Mutating an antibody Fv against ribosomal protein uL16c

Target, large ribosomal subunit protein uL16c: MLSPKRTRFRKQHRGRMKGISYRGNRICFGRYALQALEPAWITSRQIEAGRRAMTRNARRGGKIWVRIFPDKPVTVRPAETRMGSGKGSPEYWVAVVKPGRILYEISGVAENIARRAVAIAASKMPIRTQFIISG

Starting Fv, with heavy (HC) and light (LC) chains each numbered sequentially: VH: QVHLEESGGGLVKPGGSLRLSCVASGFTDDIYVYSWIRQAPGKGLEWLSYIFSDDSDSSNADSMKGRFTISRDNARSSLYLQVHSLRVEDTAVYYCARSNLEESPNPAALDHWGQGTLVTVSS VL: QSALTQPPSASGTPGQRVTISCSGSSSSIGVKYIHWYQQLPGTAPKLLIYSDNKRPSGVPDRFSGSRSGTSASLAISGLRSEDEADYYCAARDTSDYLNVFGTGTKVTVL

Predicted complex (target, then binder):
Amino acid sequence: MLSPKRTRFRKQHRGRMKGISYRGNRICFGRYALQALEPAWITSRQIEAGRRAMTRNARRGGKIWVRIFPDKPVTVRPAETRMGSGKGSPEYWVAVVKPGRILYEISGVAENIARRAVAIAASKMPIRTQFIISG
Amino acid sequence: QVHLEESGGGLVKPGGSLRLSCVASGFTDDIYVYSWIRQAPGKGLEWLSYIFSDDSDSSNADSMKGRFTISRDNARSSLYLQVHSLRVEDTAVYYCARSNLEESPNPAALDHWGQGTLVTVSS
Amino acid sequence: QSALTQPPSASGTPGQRVTISCSGSSSSIGVKYIHWYQQLPGTAPKLLIYSDNKRPSGVPDRFSGSRSGTSASLAISGLRSEDEADYYCAARDTSDYLNVFGTGTKVTVL
Repeated sequence: MLSPKRTRFRKQHRGRMKGISYRGNRICFGRYALQALEPAWITSRQIEAGRRAMTRNARRGGKIWVRIFPDKPVTVRPAETRMGSGKGSPEYWVAVVKPGRILYEISGVAENIARRAVAIAASKMPIRTQFIISG
Repeated sequence: QVHLEESGGGLVKPGGSLRLSCVASGFTDDIYVYSWIRQAPGKGLEWLSYIFSDDSDSSNADSMKGRFTISRDNARSSLYLQVHSLRVEDTAVYYCARSNLEESPNPAALDHWGQGTLVTVSS
Repeated sequence: QSALTQPPSASGTPGQRVTISCSGSSSSIGVKYIHWYQQLPGTAPKLLIYSDNKRPSGVPDRFSGSRSGTSASLAISGLRSEDEADYYCAARDTSDYLNVFGTGTKVTVL
């Protein structure tokens, strides 16, 4: 889906929700994770490739969390005529990632399976990453 | 022993099509990334496309989009590159190569290469 | 066009140390591992160095790699006549491509 199925935007709160990491640099859900070591714009295609790789290689026993969302539109060429102050249609979407950001989490599998699944997902990323364990 | 062998090159007229094949021996359960790379006479290396051995991802270089299609057949341990609308500037040696992601998560570390197959595009 | 620039040539006499640079932007070299390939005349390329400074099995230790910021180097110590070849650096692109090759360096042994 190149655009949201329906309203994408959730209500923005001035205060942050209790118990949720505001920077996304800590493991919150799983036992194991893939963590970014470098800044990047990670495209929705790259995120999906990593997700599929983890799902395929975690087999039916694992639970996977995708911790980044491609919420930034990238416009390659504006439409010839734009109404009002709008931009052209987005060509693709990216997640803005800073060093330390958790990209994926996994649980419900043995460590060796998690390392394999995370390594394949890492191979889809445009930046250096590392495997980390909660704790 | 890992061995990659390309075939399917030859002489073709501009606008023609070819299907290049690469047969891999020594196939294991490991996850590999297979790539097609070409080298025009007297020129450097150009990466064309890749595909993961678990079918989780594939892509082509922007300059080749719409003309090249990569695919593979696990049962036959084979990799294919379908090339359409060939131009004289597509004349090159075409290599298949791979990386083993079980040894490191570096798809650009191509540790095995075939010997290449020559494609000549000429009127 | 390549985002990784190498000198077109380098030369040395047997026994000398030759270095080859590979330069790019901070978005290419500064955030990516650099790999090096050797291509002997008339043959397919061969992986020589991966992940900046690691040697695959079978590559002599006289080949070494290093990286500092947006520049990487391949060094050949104890140069031999069989080292006469083309050398390419490579890195992952920030796009969906797996490899961007450097422009290549022809090493001549005098």

All structures, and all gains and losses of binding described here, were computational estimates rather than measurements.

1. HC S56L + LC T94D + LC D96V was predicted to be unfavorable for binding compared with the starting design, the first reference. HC Ser56, in CDR-H2, had packed on target Ala53 and hydrogen-bonded to target Lys124, a bond that a leucine side chain cannot make. In CDR-L3, LC Thr94 had only grazed target Gln46 and Pro126, and LC Asp96 had grazed target Arg45. The mutant could not be placed reliably, so its contacts were unknown and no single mutation could be blamed.

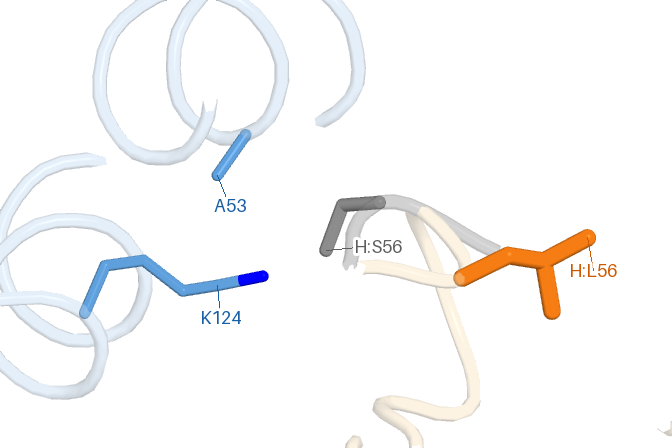
HC S56L overlaid on the reference pose near target Ala53 and Lys124, with the old side chain gray, the new one orange and target residues blue. The close-ups each come from a single predicted structure, whose polar contacts are dashed; some don't hold up in repeat predictions, and the text doesn't count them.

2. When LC I29L was introduced, the complex was predicted to be weaker. Ile29, in CDR-L1, had no persistent target contact, and the leucine mutant had no dependable pose. Contacts did not explain the result, although moving the side-chain branch may have disturbed the loop's internal packing.

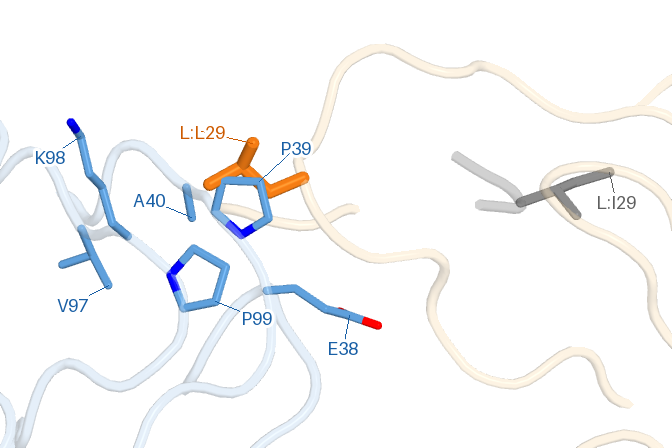
LC I29L overlaid on the reference pose, with target Glu38 to Ala40 and Val97 to Pro99.

3. The HC L101F mutant was likely a looser binder than the reference, according to the prediction. Leu101, in CDR-H3, had packed against Ile120 and Ser123 on a target helix. Phenylalanine is also hydrophobic, but no trustworthy pose emerged with it. Its larger, flat ring may have fitted this surface poorly.

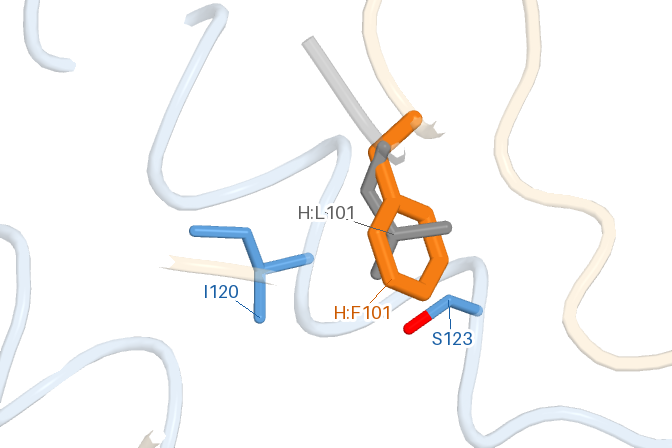
HC L101F with target Ile120 and Ser123.

4. With HC E102I + LC T94Y, predicted target engagement was greatly improved, and this mutant became the reference. In CDR-H3, Ile102 gave up the glutamate's salt bridge to target Arg116 but still packed on that residue, whose long aliphatic stem can accommodate a nonpolar partner. Where LC Thr94 had hardly reached the target, Tyr94 packed on target Lys124, Met125 and Pro126 and made a backbone hydrogen bond to target Gln46.

Elsewhere, HC Phe52 gained packing on target Ile120, LC Val31 packed on target Pro126, and LC Lys32 hydrogen-bonded to the backbone of target Met125, while HC Ser56 lost its earlier packing and hydrogen bond. The broad tyrosine contact was a plausible source of the gain, but neither mutation was tested alone.

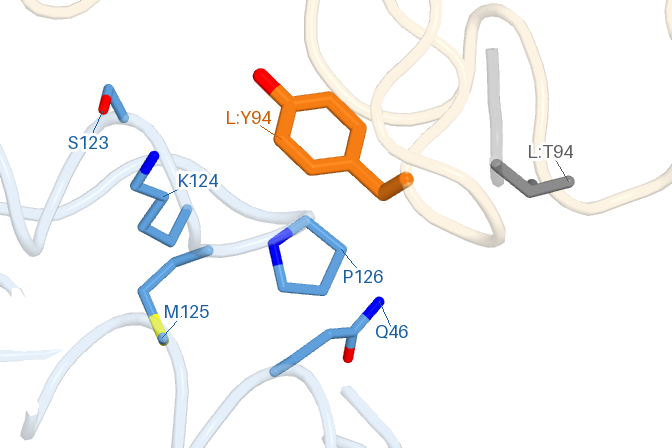
LC T94Y with target Gln46 and Ser123 to Pro126, the old binder overlaid on the new pose.

5. For HC D54A + HC P107M, predicted binding was much lower. Asp54, in CDR-H2, had hydrogen-bonded to target Asn57 and, through backbone, to target Arg56. Pro107, in CDR-H3, had packed on target Ser123. Alanine removed a polar group, and methionine replaced a ring that restrains the loop. Either could have mattered, and the mutant's placement was too uncertain to tell.

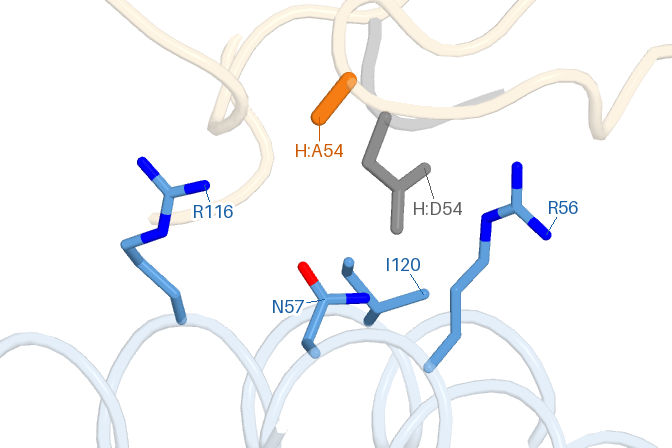
HC D54A overlaid on the reference pose, with target Arg56, Asn57, Arg116 and Ile120.

6. HC S56R + LC V31T + LC Y94N was computed to be strongly unfavorable for binding. HC Ser56 now only brushed target Arg56 and Ile120, whereas LC Val31 and Tyr94 both packed on target Pro126. No reliable pose was found for the mutant. Making both partners of the proline more polar, and shrinking the tyrosine, probably cost packing. The added arginine may also have been repelled by this basic surface.

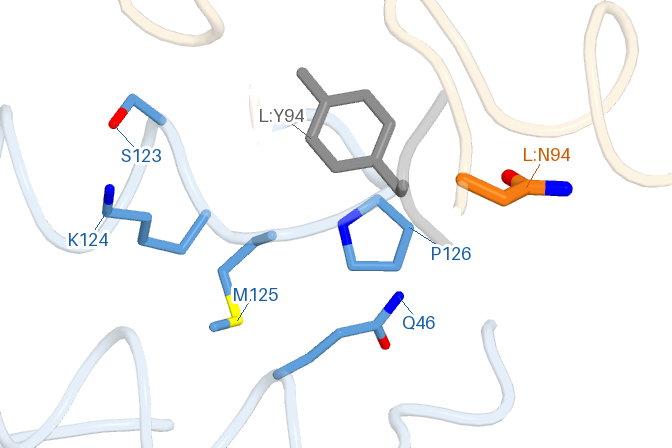
LC Y94N overlaid on the reference pose, with target Gln46 and Ser123 to Pro126.

7. When HC I31V + HC L101F was introduced, the modelled complex was much weaker. Ile31, in CDR-H1, had packed on target Arg116 and Ile120, and Leu101 on target Ile120 and Ser123. Neither replacement held a steady contact, the pose shifted, and HC Asp57 stopped packing on target Lys124. Because L101F had already been unfavorable alone, the phenylalanine was the likelier cause.

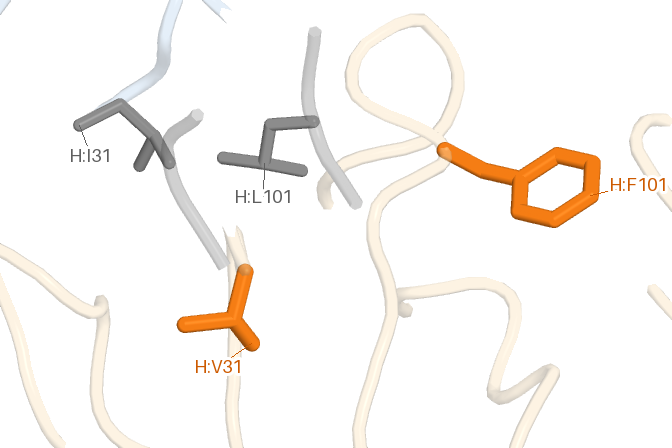
HC I31V + HC L101F, the old binder overlaid on the new pose, with no target residue near enough to draw.

8. HC I31V + LC Y94T + LC L98A was predicted to give a looser binder than the reference. HC Val31 kept the isoleucine's packing on target Arg116 and Ile120, and LC position 98, in CDR-L3, made no steady contact before or after. LC Thr94 hydrogen-bonded to target Gln46 and still packed on Pro126, but lost the tyrosine's packing on target Lys124 and Met125. HC Asp55, HC Asp57 and LC Lys32 also lost contacts. This suggested, without isolating the effect, that the aromatic ring offered more than a small polar side chain.

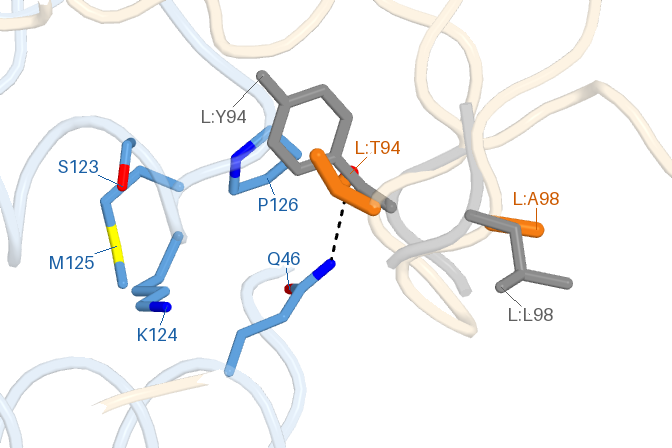
LC Y94T + LC L98A with target Gln46 and Ser123 to Pro126.

9. The computed effect of LC G30E on target engagement was a large reduction. Gly30, in CDR-L1, had made no lasting target contact, and the mutant could not be positioned with confidence. Glycine permits backbone shapes that other residues resist, but the contacts gave no explanation for the loss.

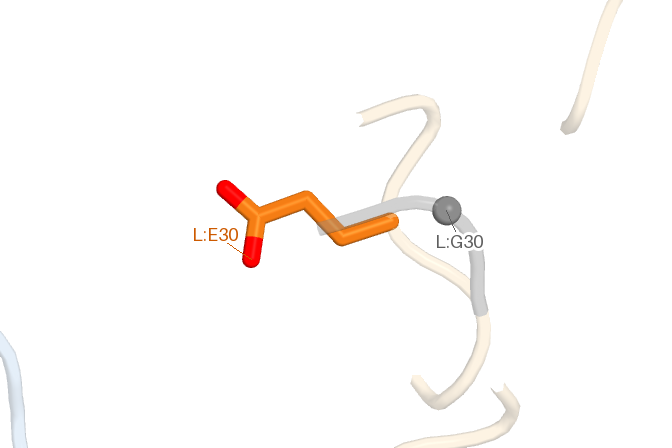
LC G30E, with no target residue near enough to draw.

10. For HC F52G + HC D55E, predicted binding was far lower. In CDR-H2, Phe52 had packed on target Ile120, and Asp55 had made a backbone hydrogen bond to target Arg56. Neither new residue kept a stable contact. HC Asp54 also lost its hydrogen bond to target Asn57, HC Asp57 its packing on target Lys124, and LC Arg92 its bond to the backbone of target Ser123. Removing the ring may have left a cavity, though the two mutations were not separated.

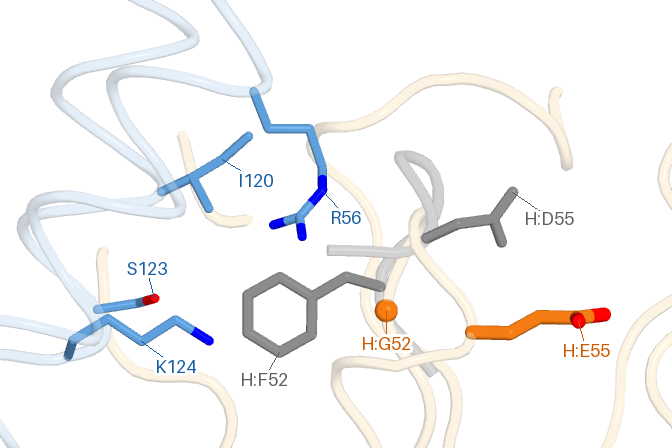
HC F52G + HC D55E with target Arg56, Ile120, Ser123 and Lys124.

11. HC D57E was predicted to be favorable for binding and was carried into the reference. Asp57, in CDR-H2, had both packed on and formed a salt bridge with target Lys124. Glu57 kept only the salt bridge, and HC Asp55 lost its backbone bond to target Arg56. No added contact accounted for the gain. The extra methylene may have let the carboxylate meet the lysine with less strain.

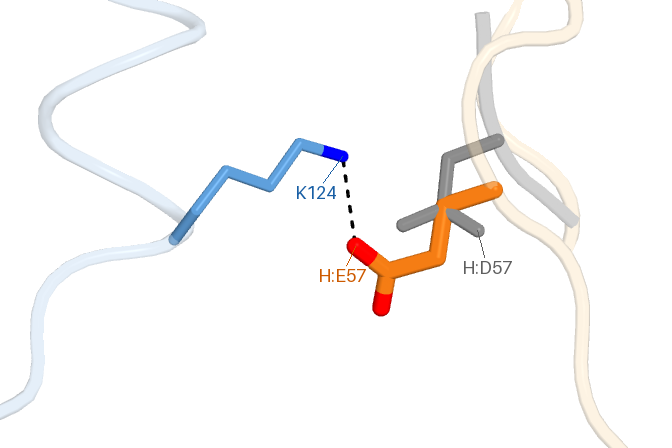
HC D57E with target Lys124.

12. When HC F52V was introduced, the predicted complex was weaker. Phe52 had packed on target Ile120, whereas valine only skimmed target Lys124, and LC Arg92 again lost its bond to the backbone of target Ser123. This single mutation suggested that valine, though hydrophobic, was too short to replace the ring.

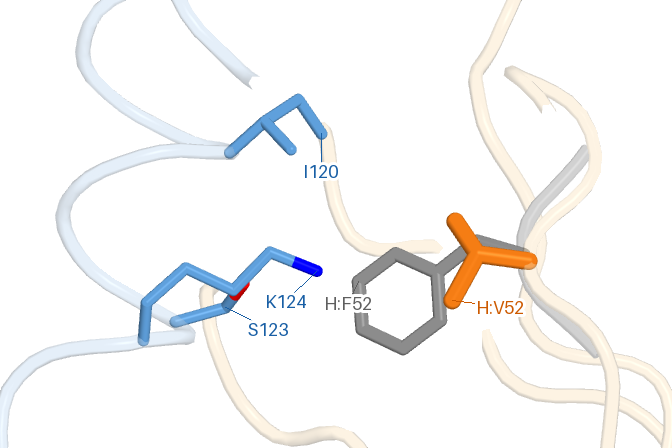
HC F52V with target Ile120, Ser123 and Lys124.

13. HC F52W + LC K32V + LC R92Y was modelled as a far looser binder than the reference. LC Lys32, in CDR-L1, had hydrogen-bonded to the backbone of target Ala122 and Met125 and packed on target Pro126 and Ile127. LC Arg92, in CDR-L3, had bonded to the backbone of target Ser123, despite lying near the like charge of target Lys124. The mutant had no credible pose. Valine cannot supply the lysine's hydrogen bonds, tyrosine may not have matched the arginine's geometry, and tryptophan may have crowded target Ile120.

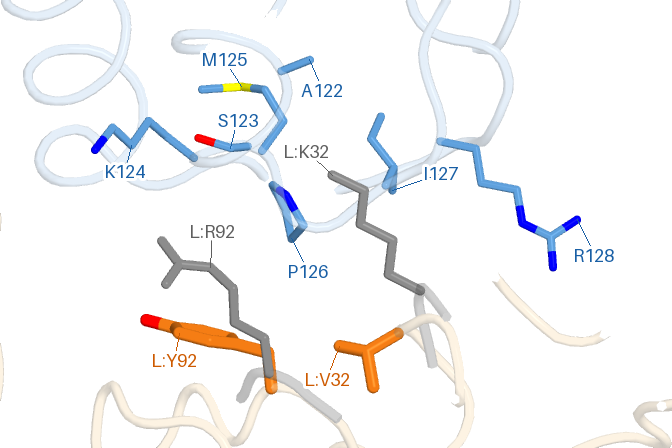
LC K32V + LC R92Y overlaid on the reference pose, with target Ala122 to Arg128.

14. With HC D54E + HC D111R + LC G30E, predicted target engagement was improved, and the mutant became the reference. HC Glu54 gave up the aspartate's hydrogen bonds and packing around target Arg56 and Asn57, and only lightly touched the target. Its neighbor HC Asp55, however, gained packing on target Ile120 and a salt bridge to target Lys124. LC Glu30 hydrogen-bonded to target Gln46, and LC Tyr94 gained a bond to the backbone of target Ser123. HC position 111, in CDR-H3, had no steady contact with either side chain.

No one mutation could be credited. G30E alone had been strongly unfavorable in an earlier reference, so its effect appeared to depend on the surrounding sequence.

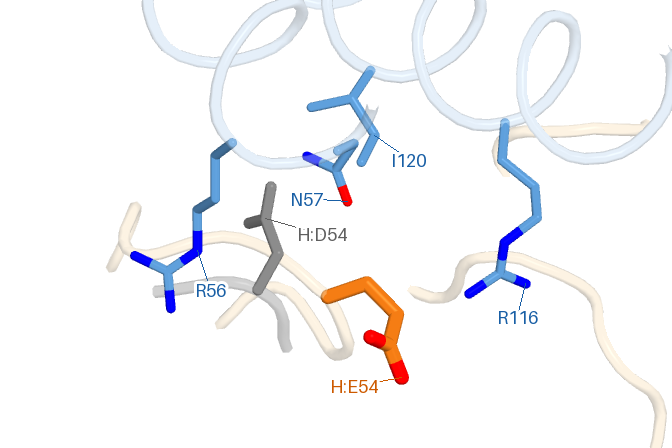
HC D54E with target Arg56, Asn57, Arg116 and Ile120.

Mutant 14 was the best design overall, with a confidently modelled interface and predicted binding far above that of the start. It carried HC D54E + D57E + E102I + D111R and LC G30E + T94Y.

Final sequence: VH: QVHLEESGGGLVKPGGSLRLSCVASGFTDDIYVYSWIRQAPGKGLEWLSYIFSEDSESSNADSMKGRFTISRDNARSSLYLQVHSLRVEDTAVYYCARSNLIESPNPAALRHWGQGTLVTVSS VL: QSALTQPPSASGTPGQRVTISCSGSSSSIEVKYIHWYQQLPGTAPKLLIYSDNKRPSGVPDRFSGSRSGTSASLAISGLRSEDEADYYCAARDYSDYLNVFGTGTKVTVL

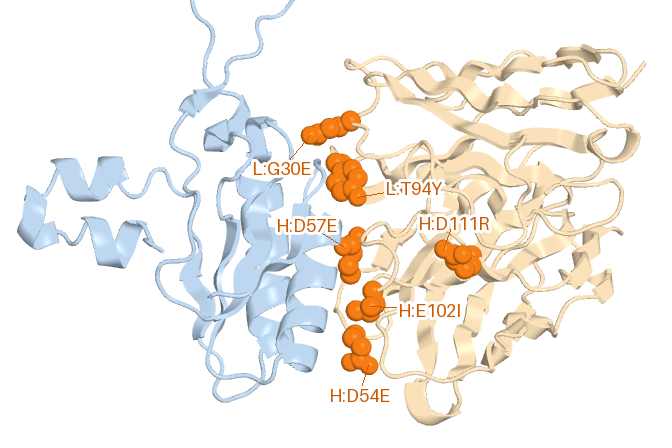
The whole final complex, with the target pale blue, the binder pale orange and side chains that differ from the start as orange spheres.

The predictions favored a binder that covered the target helix from Arg116 to Lys124 and the loop after it. On the helix, this meant nonpolar side chains of suitable size: HC Ile31, Phe52 and Leu101 around target Ile120, HC Ile102 on target Arg116, and HC Pro105 and Pro107 at target Ser123. Target Lys124 was best met by acids, HC Asp55 and Glu57. From there to target Pro126, the favored partner was a large aromatic at LC 94, while the long hydrogen-bond donors LC Lys32 and Arg92 reached the target backbone.

The predictions argued against shrinking HC Phe52, putting phenylalanine at HC 101 or leucine at LC 29, and introducing LC Glu30 without its accompanying mutations. Replacing LC Tyr94 with a small polar residue, or removing the donors at LC 32 and 92, also appeared unfavorable, although these changes were tested only in combinations.